# Fitting a minibinder to a DUF1934 protein

The surface this binder covers is mostly β-strand, with a few connecting loops, and it mixes hydrophobic side chains with polar and charged ones. It belongs to a DUF1934 domain-containing protein from Bacilli. The binder is a 67-residue miniprotein that meets it with both helices and loops. All structures and binding outcomes here come from computation, and none has been measured in an experiment.

The target sequence: MSSVQRNIKVKLQTTIDDQGSKEHNEIKSTGKFYRKGKMDVLIFDEIMEKEMKVKNFITIQEGSVNIKRTGLVSMNQKFDINRRTENVYKHPHGAIHMETFTKKIAYKLKDEACGQLILSYTVKLNGQPDERKHELILSFNEEDSQ

The starting binder: MRRFFLDLEAYSIEEAAEFLRFLLKSNAFTGFSRSFREKILEQFKEKYGEEGAERVKEIFKEYFEKR

Modelled complex:
């Protein structure tokens, strides 16, 4: 039940509020979109510097999102609405245990490969009580084949 | 049990600094409060001494004071 993979342009915007210190990050990339059963899948690379390459594998289904990152780092972060989930973010020189609490998942598919995902969630790092407030907006549009 | 935000697994200051620089550019971890940054500095000082603390100050200056 997989659809044909479609070429997409991706914009990933993140805002992190750490005790009033707000930072915004934006990446733009190209990638693939397809559907597999009840799941929508996005695959795209983040190329930051020559050796800092991260592959993103994002799966979206009802009430649940999974963001997997591989390459220089590895992470598999699950978002279940109104639930706490845990993962370990691994880098060659260190790690971070992450506890995620998902407050909002909003997903809209406008066309066969055009849509937007919004995640609102908090993260605690290494069991510390400080919460970091995250908003993630993933926008994607089918790439013009011309 | 854990006193710090990061598990540092690097033997050298240079490797630990590479990890910290990566986190600062990552869309998963940007947004370091002053108290968060102070804990990172304390962690590097405890593990690597004054040279580690100085390296963290240089990294934070690069990312937060030149923007």
């Amino acid at each position: 039940m997989s659809s044909v993979q479609r070429n997409i342009k991706v914009k990933l915007q993140t805002t992190i509020d750490d005790q009033g210190s707000k930072e915004h990050n934006e990446i733009k990339s190209t990638g693939k979109f397809y559907r597999k059963g009840k799941m929508d899948v996005l695959i795209f690379d983040e190329i930051m510097e020559k050796e800092m390459k991260v592959k993103n594998f994002i799966t979206i289904q009802e009430g649940s999102v999974n963001i997997k990152r591989t390459g220089l780092v590895s992470m598999n972060q699950k978002f279940d609405i109104n639930r706490r989930t845990e993962n370990v973010y691994k880098h060659p020189h260190g790690a971070i245990h992450m506890e995620t609490f998902t407050k909002k998942i909003a997903y809209k598919l406008k066309d066969e490969a055009c849509g937007q995902l919004i995640l609102s969630y908090t993260v605690k790092l290494n069991g510390q009580p400080d919460e970091r407030k995250h908003e993630l907006i993933l926008s994607f549009n089918e790439e013009d084949s011309q | 049990m854990r006193r710090f935000f990061l598990d540092l697994e690097a033997y050298s200051i240079e490797e630990a600094a590479e990890f910290l620089r990566f986190l600062l550019k990552s869309n998963a971890f940007t947004g370091f409060s002053r108290s968060f940054r102070e804990k990172i500095l304390e962690q590097f000082k405890e593990k690597y001494g004054e040279e580690g603390a100085e390296r963290v100050k240089e990294i934070f200056k690069e990312y937060f004071e030149k923007r």

Each variant adds mutations to the running best, initially the starting binder, and is compared with it.

## 1. What does arginine do at position 31?

The mutation p.Gly31Arg is predicted to be severely damaging. The binder's Gly31, in a loop, makes a backbone hydrogen bond to target Arg132. Arginine loses that bond and leans against target Glu23, while the binder's N-terminal loop loses contacts with target Asn126 and Gln128. This turn may have little room for a long side chain.

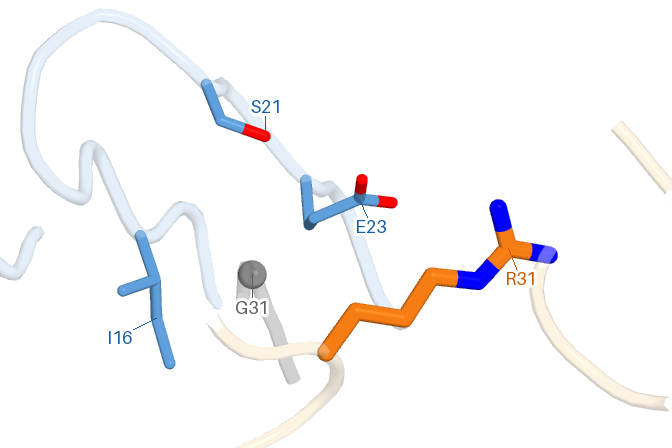
p.Gly31Arg near target Ile16, Ser21 and Glu23, with the old residue in gray, the new one in orange and the target's residues in blue. The close-ups each come from a single predicted structure, whose polar contacts are dashed; some don't hold up in repeat predictions, and the text doesn't count them.

## 2. What about glycine at 1 and aspartate at 26?

The variant p.Met1Gly/p.Ser26Asp is expected to enhance affinity and becomes the running best. Binder residue 1 has no lasting target contact in either form. In the loop after the first helix, Ser26 only grazes target Tyr89, whereas aspartate hydrogen-bonds to it, forms a salt bridge with target Arg69 and touches Met48. These gains plausibly outweigh repulsion from the target's nearby Glu46, though neither mutation is tested alone.

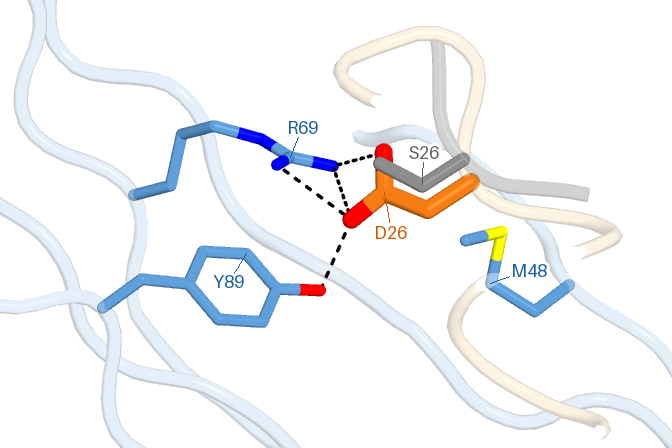
p.Ser26Asp with target Met48, Arg69 and Tyr89.

## 3. What follows a charge reversal at 25?

The model finds p.Lys25Glu tolerated, with no clear change, so the running best stands. The binder's Lys25, on the first helix, forms a salt bridge with target Glu49. Glutamate puts like charges together, but also hydrogen-bonds to the Glu49 backbone and touches target Met48, which may compensate.

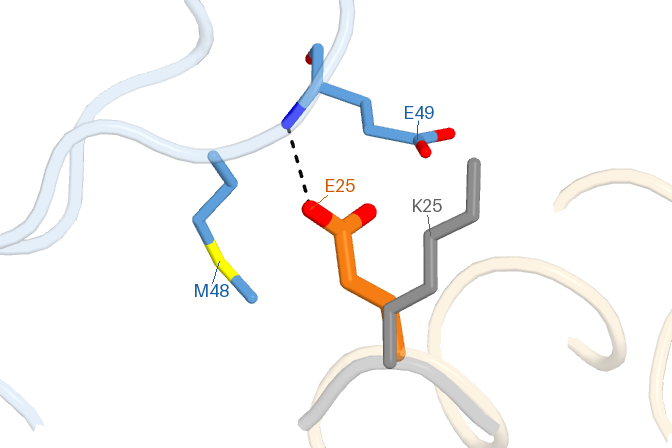
p.Lys25Glu beside target Met48 and Glu49.

## 4. How do histidine at 5 and isoleucine at 67 fare?

With p.Phe5His/p.Arg67Ile, the design is far less likely to bind, by the model. In the N-terminal loop, the binder's Phe5 rests against target Leu125 and Gln128; the more polar histidine keeps only the backbone hydrogen bond to target Asn126. At the C-terminus, isoleucine cannot replace Arg67's salt bridge with target Glu23. Either loss could be responsible.

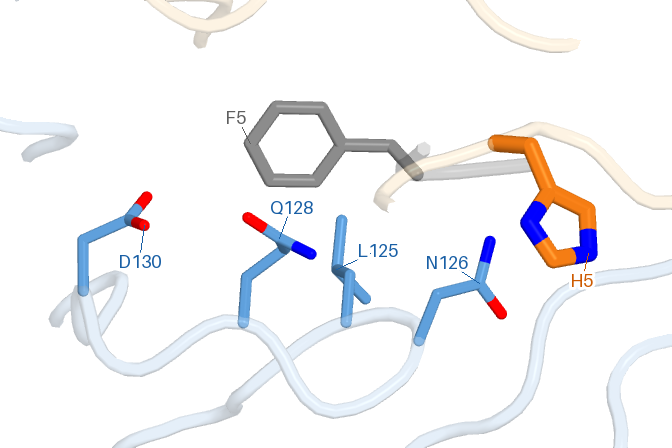
p.Phe5His with target Leu125, Asn126, Gln128 and Asp130.

## 5. How does tyrosine compare with leucine at 23?

A large reduction in affinity is expected from p.Leu23Tyr. The binder's Leu23, on the first helix, nestles against target Tyr89 and Ile96. Tyrosine keeps only Ile96, and the binder shifts position, losing N-terminal contacts with target Asn126 and Gln128. The site seems better suited to a compact aliphatic side chain than to a ring with a polar tip.

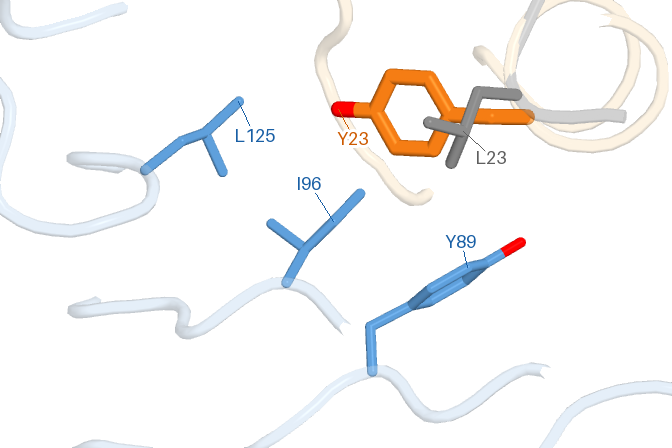
p.Leu23Tyr among target Tyr89, Ile96 and Leu125.

## 6. What happens with asparagine at 19?

The mutation p.Phe19Asn is predicted to be highly damaging. From the first helix, the binder's Phe19 spreads across target His91, His93, Gly94, Ala95 and Ile96. With asparagine, the model cannot place the binder with confidence, so no new contacts can be described. A small amide is probably a poor substitute for that broad nonpolar face.

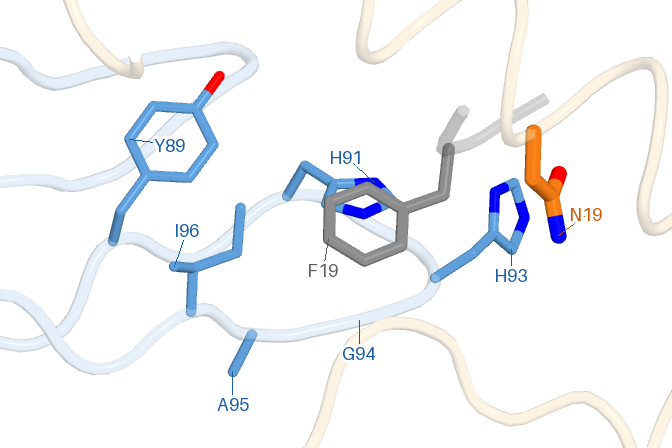
p.Phe19Asn with target Tyr89, His91, His93, Gly94, Ala95 and Ile96.

## 7. And with serine at 19 and arginine at 29?

The pair p.Phe19Ser/p.Phe29Arg is expected to reduce affinity sharply. Of the target residues Phe19 covered, serine reaches only His93. The binder's loop residue Phe29 lay against target Tyr89, Ile96, Met98 and Leu125. In a shifted complex, arginine instead forms a salt bridge with target Glu46 and a hydrogen bond with Asn56, close to the like charge of Arg69. Losing Phe19 could be enough, as variant 6 suggests, but the effects are not separated.

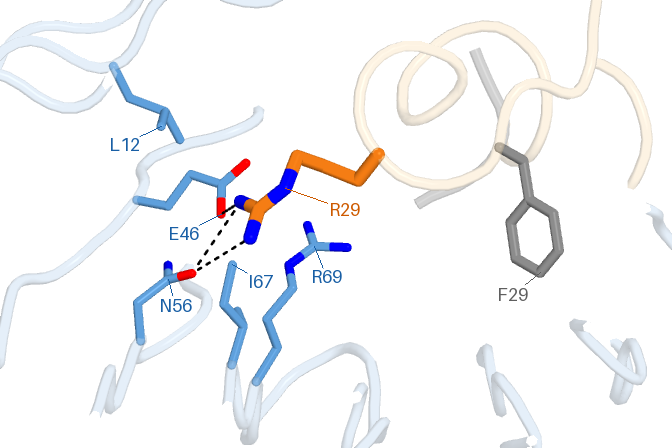
p.Phe29Arg with target Leu12, Glu46, Asn56, Ile67 and Arg69, the old binder laid onto the new pose.

## 8. What does a hydroxyl at position 5 change?

The mutation p.Phe5Tyr is predicted to be advantageous, and it joins the running best. Like phenylalanine, the binder's Tyr5 lies against target Leu125 and Gln128, but it also touches and hydrogen-bonds to target Asp130. Its backbone bond to target Asn126 drops out, while binder Ala10, Ser35 and Lys39 gain hydrogen bonds. The likely benefit is keeping the ring while offering a donor to a nearby carboxylate.

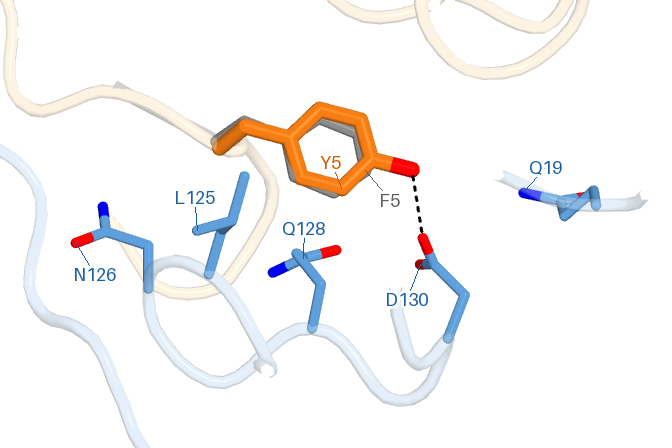
p.Phe5Tyr with target Gln19, Leu125, Asn126, Gln128 and Asp130.

## 9. What does phenylalanine do at position 3?

By the model, p.Arg3Phe makes the design less likely to bind. The binder's Arg3, in the N-terminal loop, hardly reaches target Gln128. Phenylalanine settles against it, but the neighbouring binder Arg2 loses its backbone hydrogen bond to that residue, and Ser35 loses its bond to target Gln19. A greasy ring against a polar amide may not repay those losses.

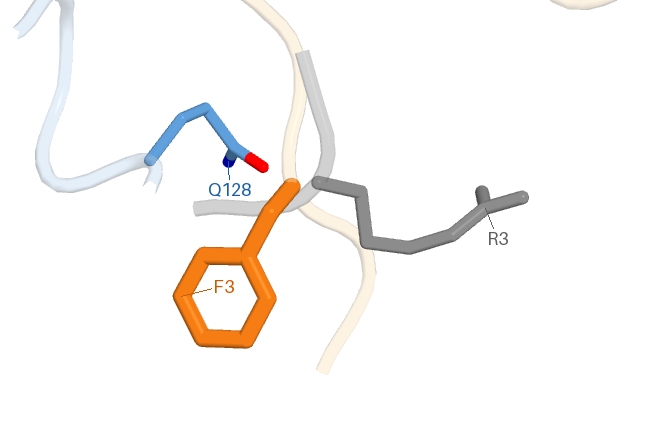
p.Arg3Phe beside target Gln128.

## 10. Does the charge at 15 matter?

The mutation p.Glu15Asn is predicted to be tolerated, without a gain that would displace the running best. On the binder's first helix, glutamate and asparagine both rest against target His93. That contact apparently does not need a negative charge.

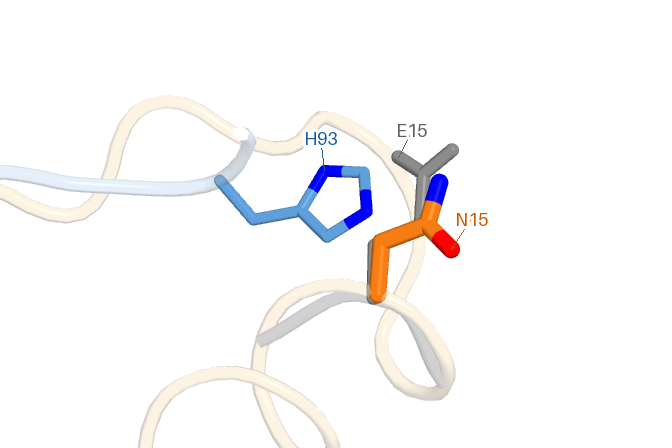
p.Glu15Asn beside target His93.

## 11. How does serine fare at 29?

Expected affinity stays about the same with p.Phe29Ser, and the running best keeps Phe29. Serine gives up the ring's contacts with target Tyr89, Ile96 and Met98, along with a backbone bond to Arg132. It hydrogen-bonds to target Arg69 instead, while binder Asn27 and Ala28 find new contacts. The loop seems able to rearrange and make up the difference.

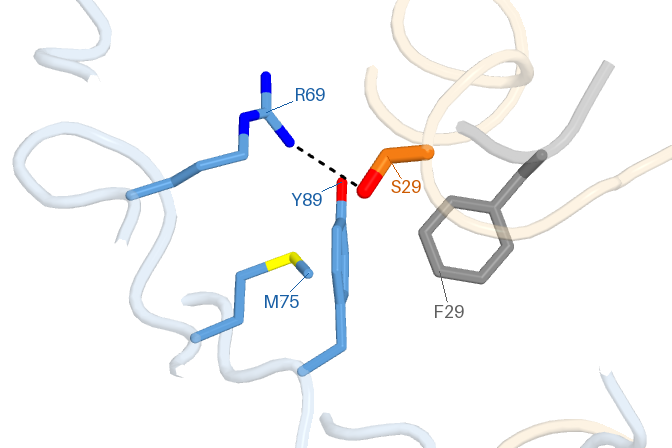
p.Phe29Ser with target Arg69, Met75 and Tyr89, the old binder laid onto the new pose.

## 12. What if leucine and phenylalanine trade places?

The variant p.Leu6Phe/p.Phe22Leu is about as likely to bind as the running best, by the model, and is not kept. Binder loop residue 6 touches target Ile96 in either form. On the first helix, Leu22 retains Phe22's contacts with target Met48, Leu72, Val73 and His91, giving up Met52. Both positions stay hydrophobic, which may matter more than exact shape.

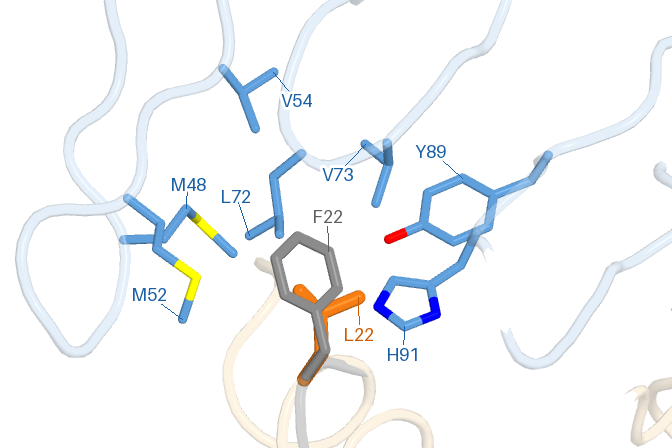
p.Phe22Leu among target Met48, Met52, Val54, Leu72, Val73, Tyr89 and His91.

## 13. What about glycine at 10 and tryptophan at 29?

Together, p.Ala10Gly/p.Phe29Trp are predicted to be very damaging. Flexible glycine loses the backbone hydrogen bond between the binder's Ala10 and target His93. Tryptophan leaves Phe29's site for a patch including target Leu12, Ile27 and Ile67, and hydrogen-bonds to target Glu46. The binder shifts and loses N-terminal contacts. A looser loop, a bulkier ring or both could explain the result.

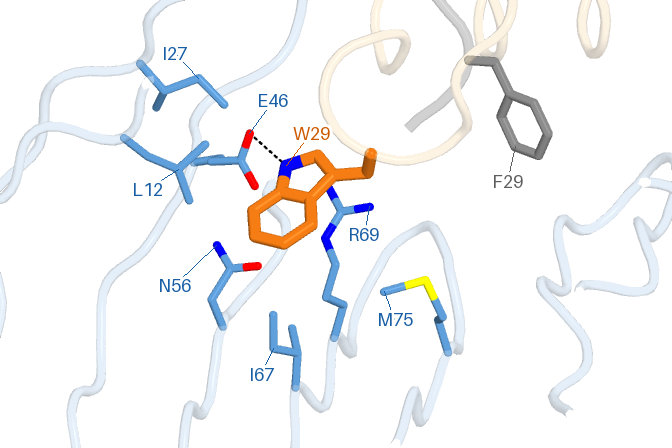
p.Phe29Trp with target Leu12, Ile27, Glu46, Asn56, Ile67, Arg69 and Met75, the old binder laid onto the new pose.

## 14. How do glutamine at 15 and glycine at 28 fare?

The model treats p.Glu15Gln/p.Ala28Gly as tolerated but no better, so neither is carried forward. The binder's Gln15 keeps the contact with target His93, again without a charge. Loop residue 28 only brushes target Ile16 and His134, among others, whether alanine or glycine, so its methyl group probably contributes little.

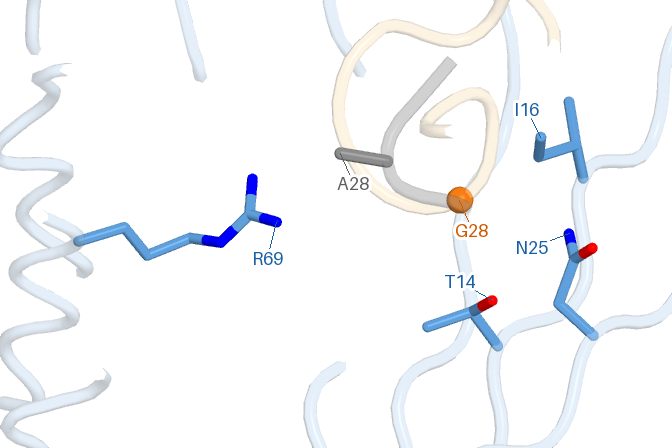
p.Ala28Gly near target Thr14, Ile16, Asn25 and Arg69.

## 15. What does an amide do at position 9?

No clear change in affinity is expected from p.Glu9Gln, and the running best stays. Both binder residues touch target Gly94 and pair their backbone with that of target His93. A main-chain hydrogen bond can survive a side-chain swap, which probably explains the indifference.

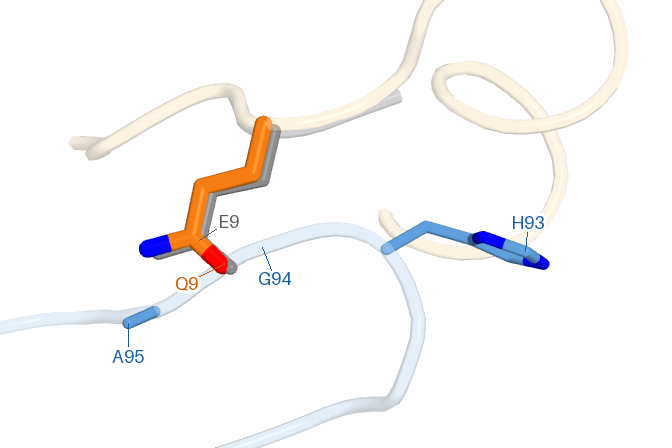
p.Glu9Gln with target His93, Gly94 and Ala95.

## 16. How does leucine compare with aspartate at 26?

The mutation p.Asp26Leu leaves the design much less likely to bind, by the model. Leucine cannot make the binder Asp26's salt bridge with target Arg69 or its hydrogen bond with Tyr89. It lies against target Val73, Met75 and Tyr89 in a shifted complex that loses N-terminal contacts. Aspartate's polar bonds may help hold the binder in register.

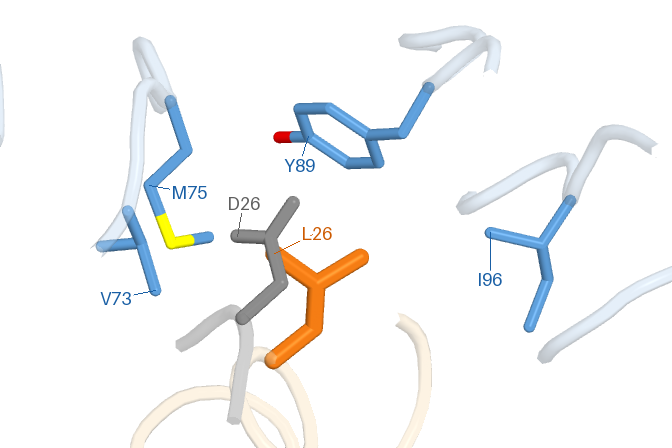
p.Asp26Leu with target Val73, Met75, Tyr89 and Ile96, the old binder laid onto the new pose.

## 17. What do glutamate at 25 and glycine at 28 do together?

The combination p.Lys25Glu/p.Ala28Gly is predicted to be neutral and is not adopted. The binder's Glu25 again trades the salt bridge with target Glu49 for a bond to its backbone and contact with target Met48. Gly28 gains a backbone hydrogen bond to target His134, but binder Phe19 and Phe29 lose contact with target Ile96 and Tyr89, respectively. The changes appear to cancel.

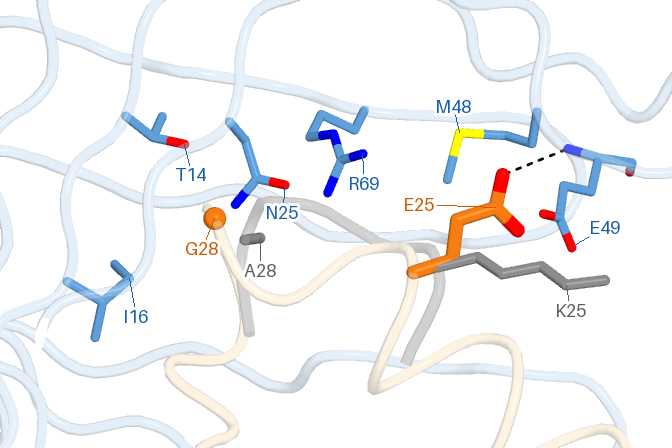
p.Lys25Glu/p.Ala28Gly with target Thr14, Ile16, Asn25, Met48, Glu49 and Arg69.

## 18. What about histidine at 23 and tyrosine at 67?

A steep fall in affinity is expected for p.Leu23His/p.Arg67Tyr. Like tyrosine before it, the binder's His23 keeps target Ile96 but loses Tyr89, and binder Phe29 loses both. Tyr67 makes no lasting contact in place of the salt bridge with target Glu23. Both changes echo earlier losses, and neither can be singled out.

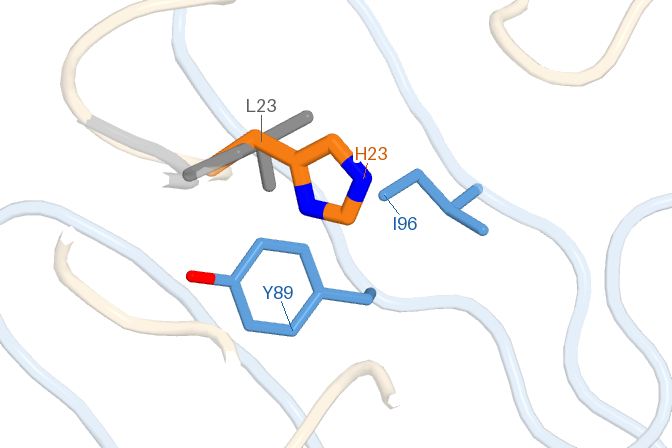
p.Leu23His with target Tyr89 and Ile96.

## What does this target want from a binder?

The best design overall is variant 8, carrying p.Met1Gly/p.Phe5Tyr/p.Ser26Asp. It is predicted to be far more likely to bind than the starting binder, and its interface is modelled with confidence.

Its sequence: GRRFYLDLEAYSIEEAAEFLRFLLKDNAFTGFSRSFREKILEQFKEKYGEEGAERVKEIFKEYFEKR

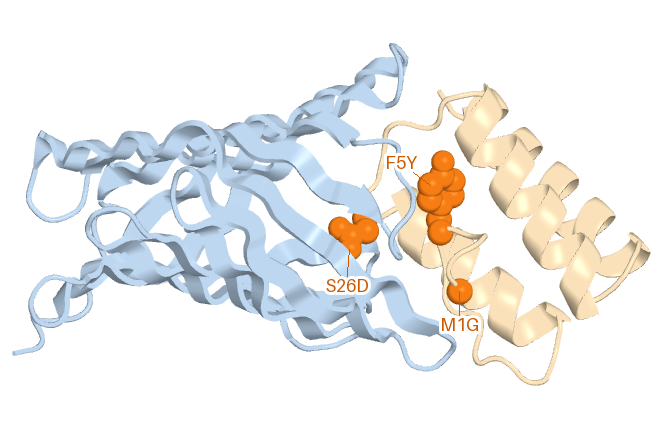
The final complex, with the target in pale blue, the binder in pale orange and the side chains that differ from the start as orange spheres.

The predictions favor a hydrophobic face on the binder's first helix: phenylalanine at 19 over the target's His91 to Ile96 stretch, and leucine at 23 against target Tyr89 and Ile96. Beside it, they favor aspartate at 26, paired with target Arg69 and Tyr89, and tyrosine at 5, reaching target Asp130. Backbone hydrogen bonds from the binder's N-terminal loop and Gly31 fasten the edges. Ala10 and Arg67 are prudent to keep, although each was changed only alongside another mutation.

There is predicted latitude at binder positions 9, 15, 25 and 28, for the hydrophobic swap at 6 and 22, and for serine at 29. The predictions argue against a small polar residue at 19, polar rings at 23, leucine at 26, arginine at 31 and phenylalanine at 3. Arginine and tryptophan at 29 also deserve caution, since both appear only in displaced complexes with much weaker predicted binding.